The target is an acyl carrier protein from Acidobacteriota.

Target sequence: MTPTQETIRQTLAPMALAPLPDDEEVSLFEAGVLDSFGLLEAIARLETAFGVKVPDADLVPRRFETLGKIERYFESRRSVAAG

Starting minibinder sequence: SEEADGHVDDAYLQSFRKMMRKAADAKKEKLERGELPSRRTLEQFEKLIKLVEILRKLAKKEEIKKAFDELKADLERYAEIARKKVESGEGNAQ

This is the structural model for those sequences.
Amino acid sequence: MTPTQETIRQTLAPMALAPLPDDEEVSLFEAGVLDSFGLLEAIARLETAFGVKVPDADLVPRRFETLGKIERYFESRRSVAAG
Amino acid sequence: SEEADGHVDDAYLQSFRKMMRKAADAKKEKLERGELPSRRTLEQFEKLIKLVEILRKLAKKEEIKKAFDELKADLERYAEIARKKVESGEGNAQ
Repeated sequence: MTPTQETIRQTLAPMALAPLPDDEEVSLFEAGVLDSFGLLEAIARLETAFGVKVPDADLVPRRFETLGKIERYFESRRSVAAG
Repeated sequence: SEEADGHVDDAYLQSFRKMMRKAADAKKEKLERGELPSRRTLEQFEKLIKLVEILRKLAKKEEIKKAFDELKADLERYAEIARKKVESGEGNAQ
């Protein structure tokens, strides 16, 4: 498990409505981990954890639907900031 | 890629809208039962309204855009009810 994925899981676990899936490609909405209000709270907590802002243009729920997609998104934000 | 990760179609938007409606109606029901909202509640409504606006722009079919407009109108009404309760409760606490 990458450090980014560890951070994501640590950030989301306290607010999860159901156990976080081991499979990074499982829909967090279908698994009942998040609802629509939970998504917005999850994004806010992830912004704090990673020290980045998610612009409105990126606020598409499918982009944050799985732990794998969330990891890919925030890794790309770190790569841009680091470069 | 990240761009593929964010791809949505009208079927996805309809499914997500139904989930948003269910969550919104649950919040409305709590307000009607007399549960006291907080400033956090108002922030949550604001964020959800913003999300509805974003998703509406992604919808292709007019019927789906209209369904998001109806959801937004309801969320604005629920937020106003919650706002009045927060203002009344804060005035009473002061």

All structures and binding effects here come from computation, not from measurement.

## Mutant 1: Y12M

If you make Y12M in the starting binder, predicted binding goes down. Binder Tyr12, in helix 2, rests against target Arg62 and hydrogen bonds to its backbone and to target Glu65. Methionine still lies against Arg62 but loses the hydrogen bonds, suggesting that this spot needs the tyrosine hydroxyl as well as bulk. Tyr12 stays.

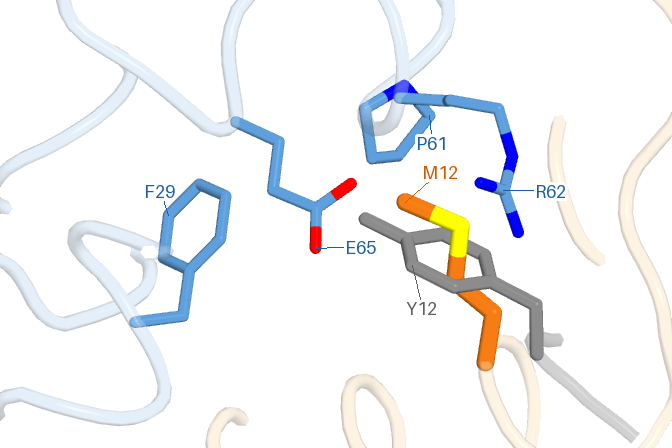
Y12M near target Phe29, Pro61, Arg62 and Glu65, with the old side chain gray, the new one orange and target residues blue. Throughout, dashed lines are the polar contacts of just the one model drawn; some don't hold up in repeat predictions, and the text doesn't count them.

## Mutant 2: D5Q

In our computational screen, D5Q is predicted to weaken binding. Binder Asp5, in helix 1, sits against target Lys69 and forms a salt bridge with target Arg72. Glutamine is polar but neutral, and keeps no lasting hold on the target. This basic patch probably favors a negative charge, and Asp5 is kept.

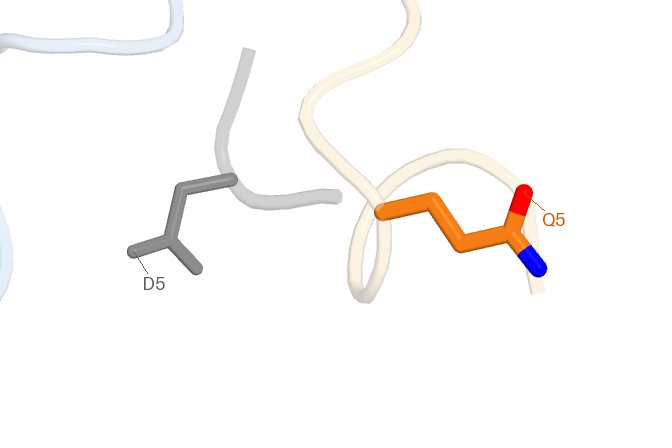
D5Q with the old binder laid onto the new pose, where no target residue is near enough to draw.

## Mutant 3: E2Q

The computed binding call for E2Q is essentially no change. Binder Glu2, in helix 1, has a backbone hydrogen bond with target Arg63, a hydrogen bond to Ser76 and a salt bridge with Arg77. Glutamine only grazes target Arg63 and Arg72. Polar contacts at a chain end may be too mobile and exposed to contribute much. The starting binder remains the best design so far.

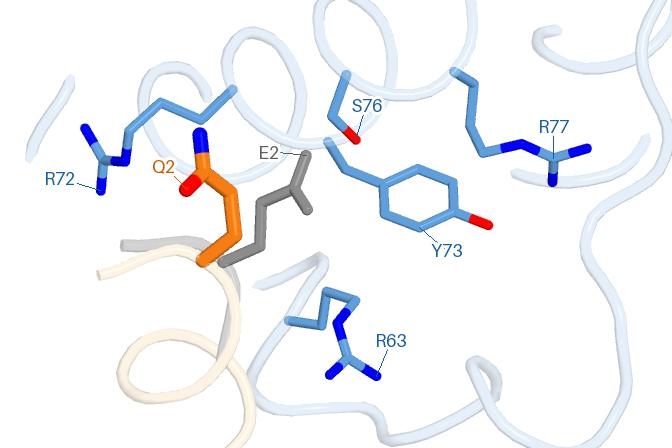
E2Q with target Arg63, Arg72, Tyr73, Ser76 and Arg77.

## Mutant 4: F16L

With F16L, predicted affinity is sharply diminished versus the best design so far. Binder Phe16, in helix 2, spans target Phe29 and Pro61, while the smaller leucine reaches only Pro61. Binder Leu48 and Ile54 also lose contact with target Ser36 and Leu59, respectively. Hydrophobic character alone seems insufficient here without the reach of the ring. Phe16 stays.

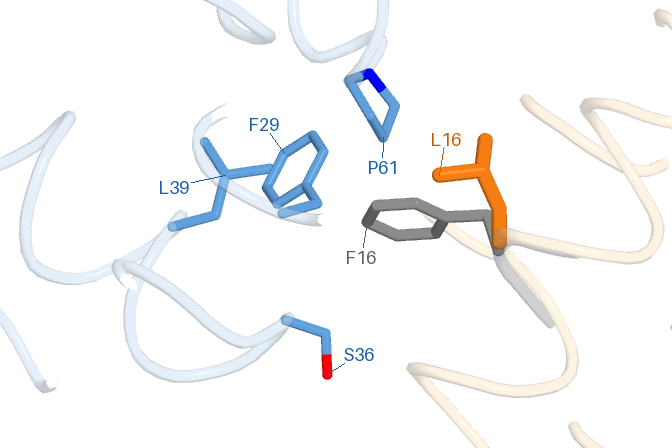
F16L with target Phe29, Ser36, Leu39 and Pro61.

## Mutant 5: L55R

If you make L55R, predicted binding drops steeply. Binder Leu55, in helix 3, lies against target Pro61. Arginine instead hydrogen bonds to the backbone of target Leu59, and the binder shifts on the target. Binder Lys47 gains a salt bridge with target Asp56, but binder Asp5 loses target Arg72 and binder Phe16 loses target Phe29. A long, charged side chain probably cannot settle into this nonpolar spot, and the mutation is dropped.

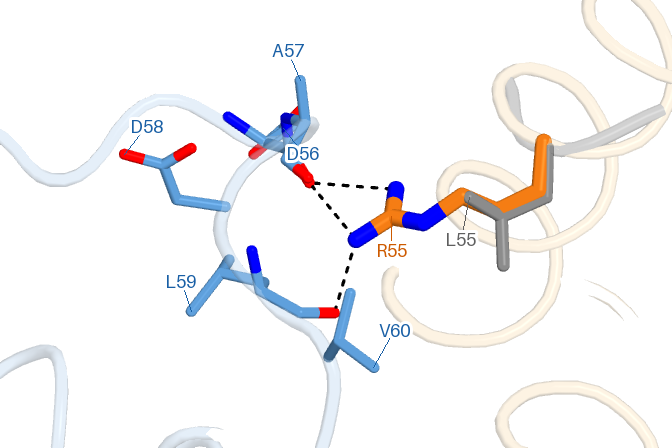
L55R with the old binder laid onto the new pose, showing target Asp56, Ala57, Asp58, Leu59 and Val60.

## Mutant 6: L48Q

Our screen predicts that L48Q strengthens binding. Binder Leu48, in helix 3, nestles against target Ser36 and Phe37. Glutamine preserves that packing and adds hydrogen bonds to the side chain and backbone of Ser36. The gain plausibly comes from giving the serine a polar partner that leucine cannot supply. This mutant becomes the best design so far.

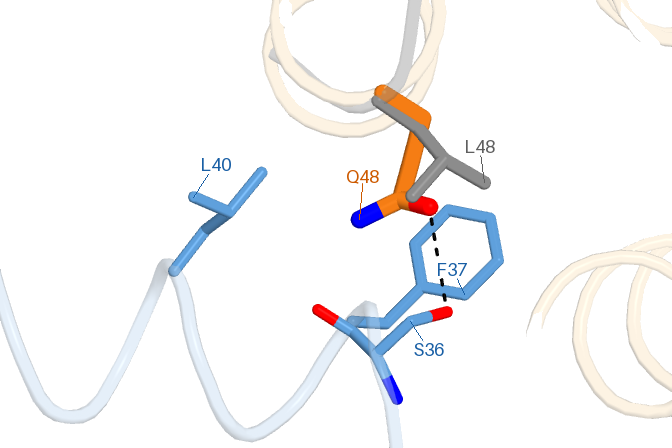
L48Q with target Ser36, Phe37 and Leu40.

## Mutant 7: K27Y

The predicted binding call for K27Y is a loss. Binder Lys27, in helix 2, leans on target Phe37, presumably through the nonpolar stretch of its side chain. Tyrosine might seem a natural partner for that ring, yet it makes no stable target contact. Lysine's flexibility may let it reach where a rigid ring cannot. Lys27 stays.

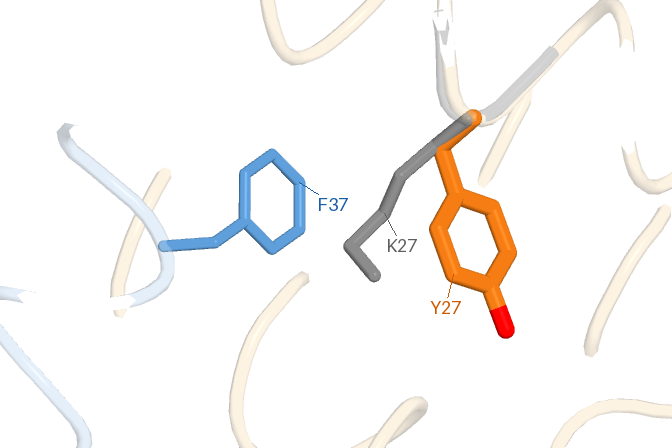
K27Y beside target Phe37.

## Mutant 8: L58F

With L58F, predicted affinity stays about level with the best design so far. Binder Leu58, in helix 3, only brushes target Val60, whereas phenylalanine sits against both Ala57 and Val60. Some packing is gained elsewhere, but binder Tyr12 loses its hydrogen bond to target Glu65, and binder Gln48 its bond to the target Ser36 backbone. These changes may cancel out. The mutation is not carried forward.

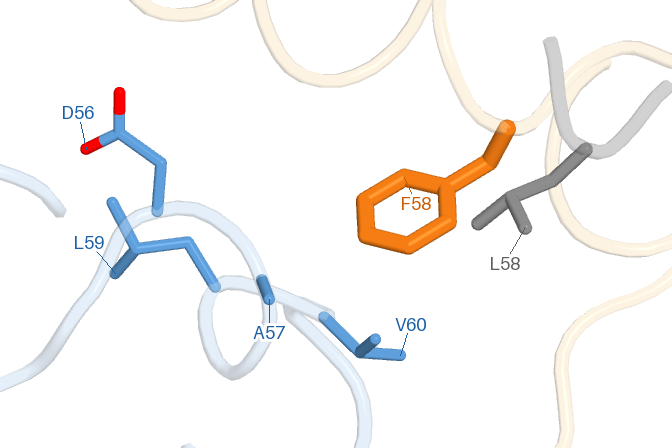
L58F with target Asp56, Ala57, Leu59 and Val60.

## Mutant 9: K47M

If you make K47M, predicted binding stays put. Binder Lys47, in helix 3, lies along target Leu40, and methionine does the same. The contact seems to rely on the flexible nonpolar stalk they share, with little role for the charge. The best design so far keeps Lys47.

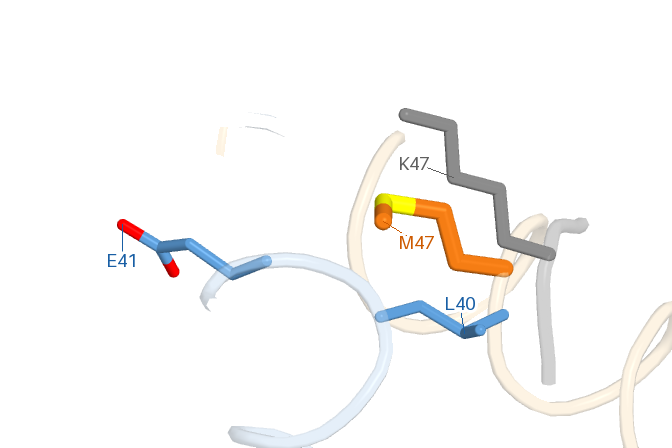
K47M with target Leu40 and Glu41.

## Mutant 10: D5L

In the screen, D5L is predicted to weaken binding. Binder Asp5 has a salt bridge with target Arg72, plus packing and a backbone hydrogen bond with target Lys69. Leucine trades these for contact with target Arg63, and binder His7 loses its backbone hydrogen bond with target Arg62. Both polar and nonpolar neutral replacements fall short, which points to the value of the charge. Asp5 stays.

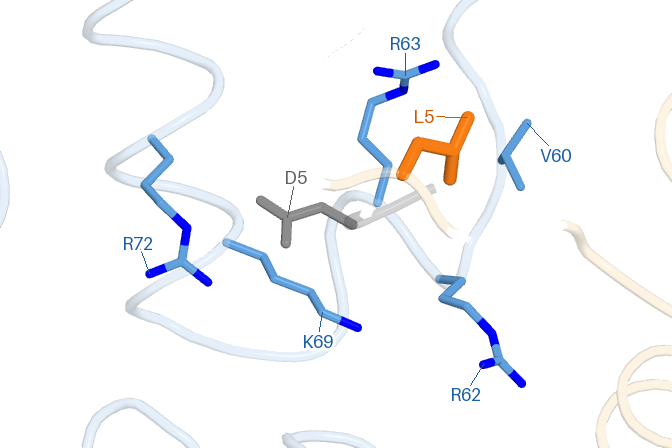
D5L with target Val60, Arg62, Arg63, Lys69 and Arg72.

## Mutant 11: M19F

The computed binding call for M19F is a gain. Binder Met19, in helix 2, touches target Phe29 and Ser36. Phenylalanine holds both and extends to target Asp35. Its broad, rigid ring likely covers this surface more fully and offers Phe29 an aromatic neighbor. M19F joins L48Q in the best design so far.

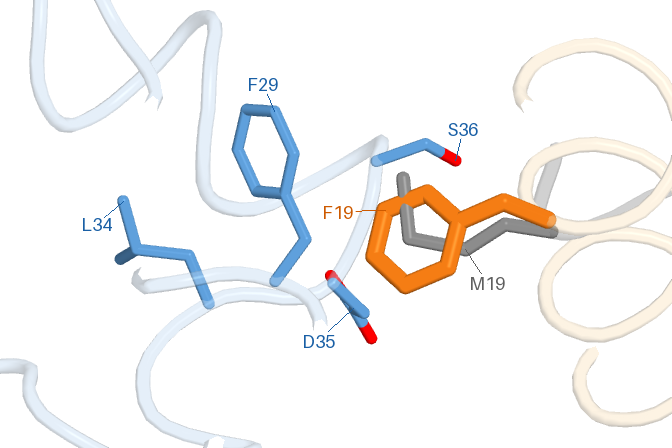
M19F with target Phe29, Leu34, Asp35 and Ser36.

## Mutant 12: H7V

With H7V, predicted affinity improves over the best design so far. Binder position 7, in the loop after helix 1, makes a backbone hydrogen bond with target Arg62 as either histidine or valine. The differences appear nearby: binder Glu2 gains a salt bridge with target Arg63, binder Asp5 settles against that arginine, and binder Ala4 adds a backbone hydrogen bond with Arg62. Branched valine may restrict the loop in a way that positions helix 1 better. H7V is carried forward.

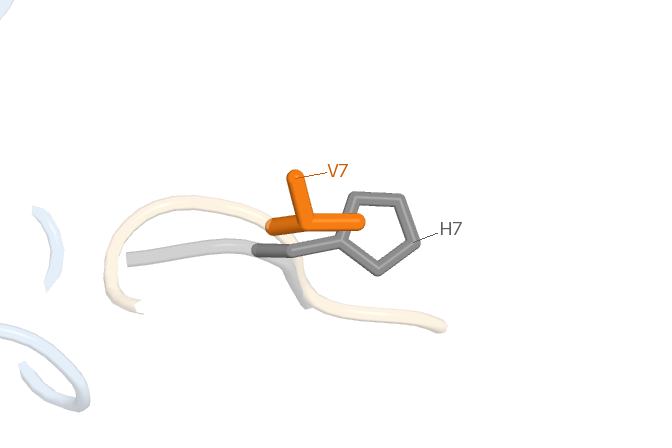
H7V, with no target residue near enough to draw.

## Mutant 13: K27Y

If you make K27Y in the binder that now carries Phe19 and Val7, predicted binding falls sharply. Tyrosine again gives up the lysine's contact with target Phe37. This time binder Glu2 also loses target Arg63 and Tyr73, and binder Ala4 loses its bond with target Arg62. Those distant losses may account for the larger penalty, though the contacts do not show how they arise. Lys27 stays.

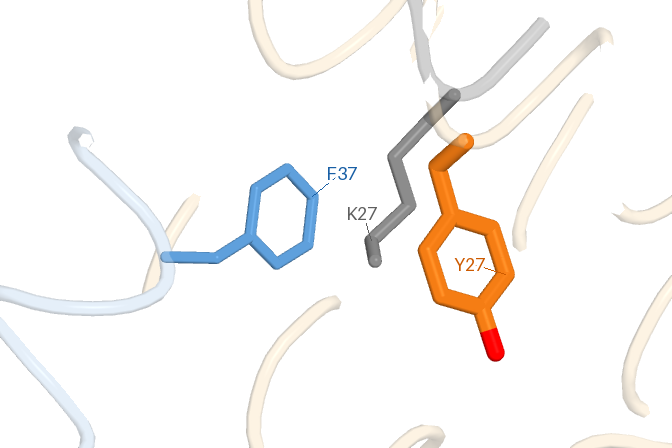
K27Y in the updated binder, beside target Phe37.

## Mutant 14: A26K

Our screen predicts that A26K leaves binding about unchanged. Neither alanine nor lysine at this position in binder helix 2 stays in contact with the target. The side chain probably faces solvent, where extra length and charge are easily tolerated. The mutation is not kept.

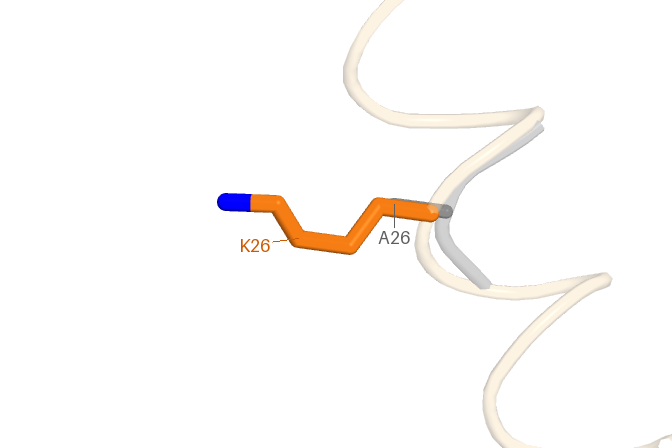
A26K, with no target residue close enough to show.

## Mutant 15: F45A

The predicted binding call for F45A is a large loss. Binder Phe45, in helix 3, meets target Phe37. Alanine still touches that ring but offers far less surface, and may leave a cavity between the binder's helices. Binder Gln44 picks up a hydrogen bond to target Glu41, while binder Glu2 and Asp5 lose their hold on target Arg63. Phe45 stays.

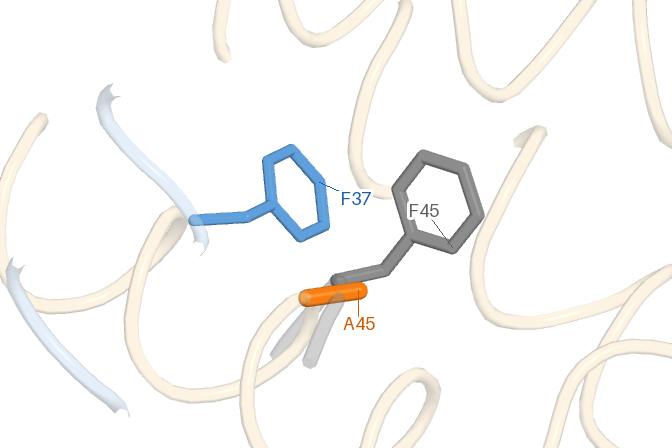
F45A beside target Phe37.

## Mutant 16: A23I

With A23I, predicted affinity is diminished versus the best design so far. Binder Ala23, in helix 2, fits against target Asp35 and Phe37, and isoleucine touches the same residues. Despite some added packing elsewhere, hydrogen bonds from binder Ala4 to target Arg62 and from binder Tyr12 to target Glu65 disappear. The bulkier side chain may nudge the binder out of a close fit. Ala23 is retained.

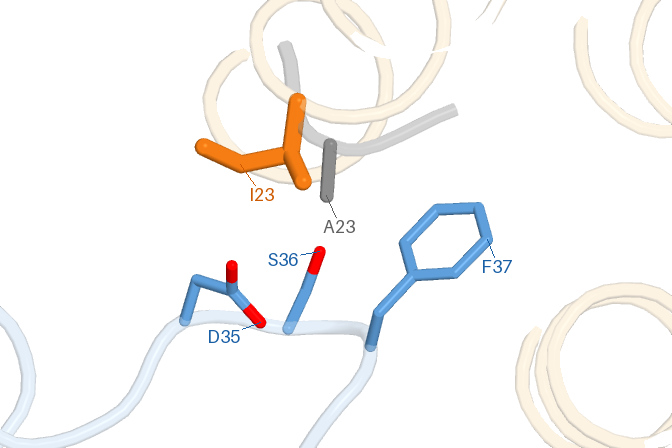
A23I with target Asp35, Ser36 and Phe37.

## Mutant 17: L75S

If you make L75S, predicted binding goes down a long way. Binder Leu75, in helix 4, only skims target Phe37, and serine has no lasting target contact. So small a direct change hardly explains the result. Leucine more likely supports the binder's core, which would fit the indirect losses: binder Phe16 leaves target Leu39, and binder Gln48 loses its bond to the target Ser36 backbone. Leu75 stays.

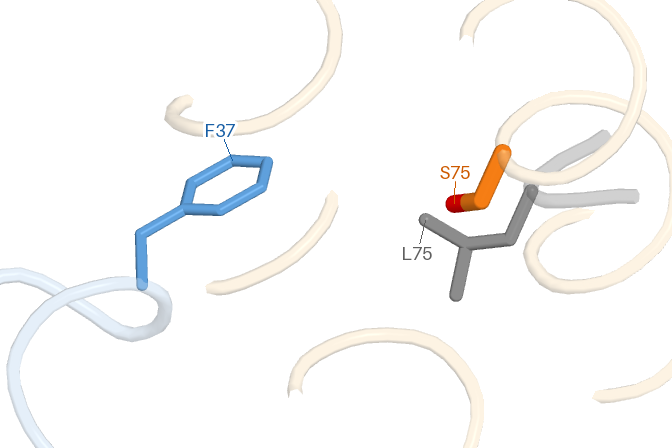
L75S near target Phe37.

## Mutant 18: A24G

In the screen, A24G is predicted to weaken binding greatly. Alanine and glycine at this position in binder helix 2 both make only glancing contact with target Phe37, so local contacts do not explain the drop. Glycine favors helices less than alanine and may loosen this one. Farther away, binder Asp5 switches its salt bridge from target Arg72 to Lys69. Ala24 is kept.

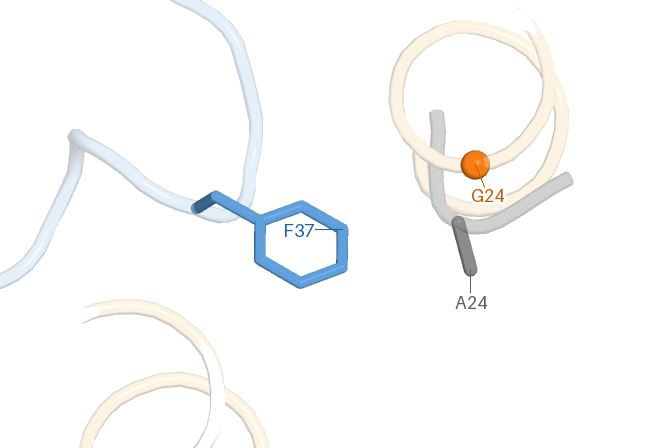
A24G near target Phe37, with the old binder laid onto the new pose.

## Mutant 19: F16W

The computed binding call for F16W is a loss. Binder Phe16 now contacts target Phe29, Leu39 and Pro61, and tryptophan keeps these while adding Ser36. However, binder Ala4, Asp5 and Val8 lose contacts with target Arg62, Arg72 and Val60, respectively. The larger ring may displace the binder's N-terminal segment. With leucine apparently too small and tryptophan too large, Phe16 stays.

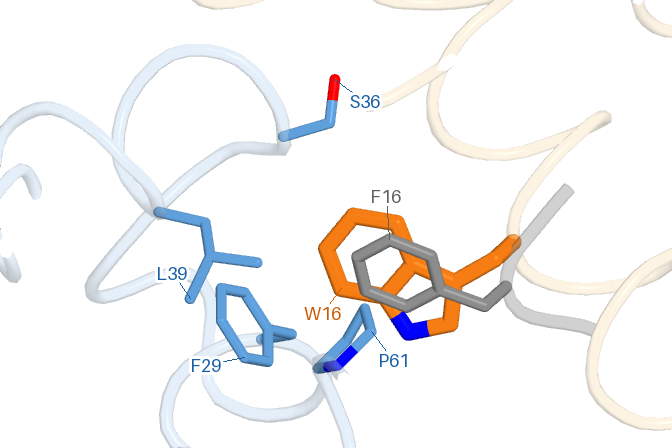
F16W with target Phe29, Ser36, Leu39 and Pro61.

## The final design

The best design overall carries H7V, M19F and L48Q. It is predicted to bind far better than the starting binder, with a confidently modelled interface.

Final sequence: SEEADGVVDDAYLQSFRKFMRKAADAKKEKLERGELPSRRTLEQFEKQIKLVEILRKLAKKEEIKKAFDELKADLERYAEIARKKVESGEGNAQ

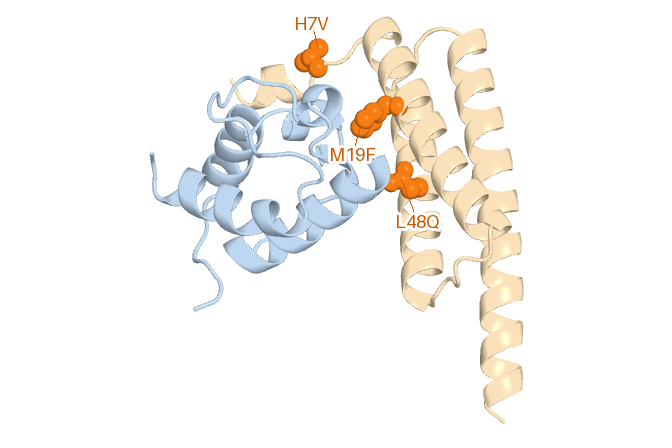
The final complex, with the target pale blue, the binder pale orange and the side chains that differ from the start as orange spheres.

## What this target wants

The predictions favor closely fitted packing on the target's nonpolar surface. In the binder, that means phenylalanine at 16 and 19 against target Phe29, and leucine at 55 against target Pro61. Around target Phe37, they favor a large ring at binder position 45, a small alanine at 23 and a flexible lysine at 27.

Polar groups are favored where they have specific partners: binder Gln48 with target Ser36, binder Tyr12 with target Arg62 and Glu65, and binder Asp5 with target Arg72. Valine at binder position 7 seems to help indirectly, by placing helix 1 against target Arg62 and Arg63. Binder positions 2, 26, 47 and 58 tolerate the substitutions tried, with no predicted gain.

The predictions argue against arginine at binder position 55, a neutral residue at 5, tyrosine at 27, extra bulk at 23 and resizing Phe16. They also disfavor glycine at 24 and serine at 75, where residues that hardly meet the target probably hold the binding surface in shape.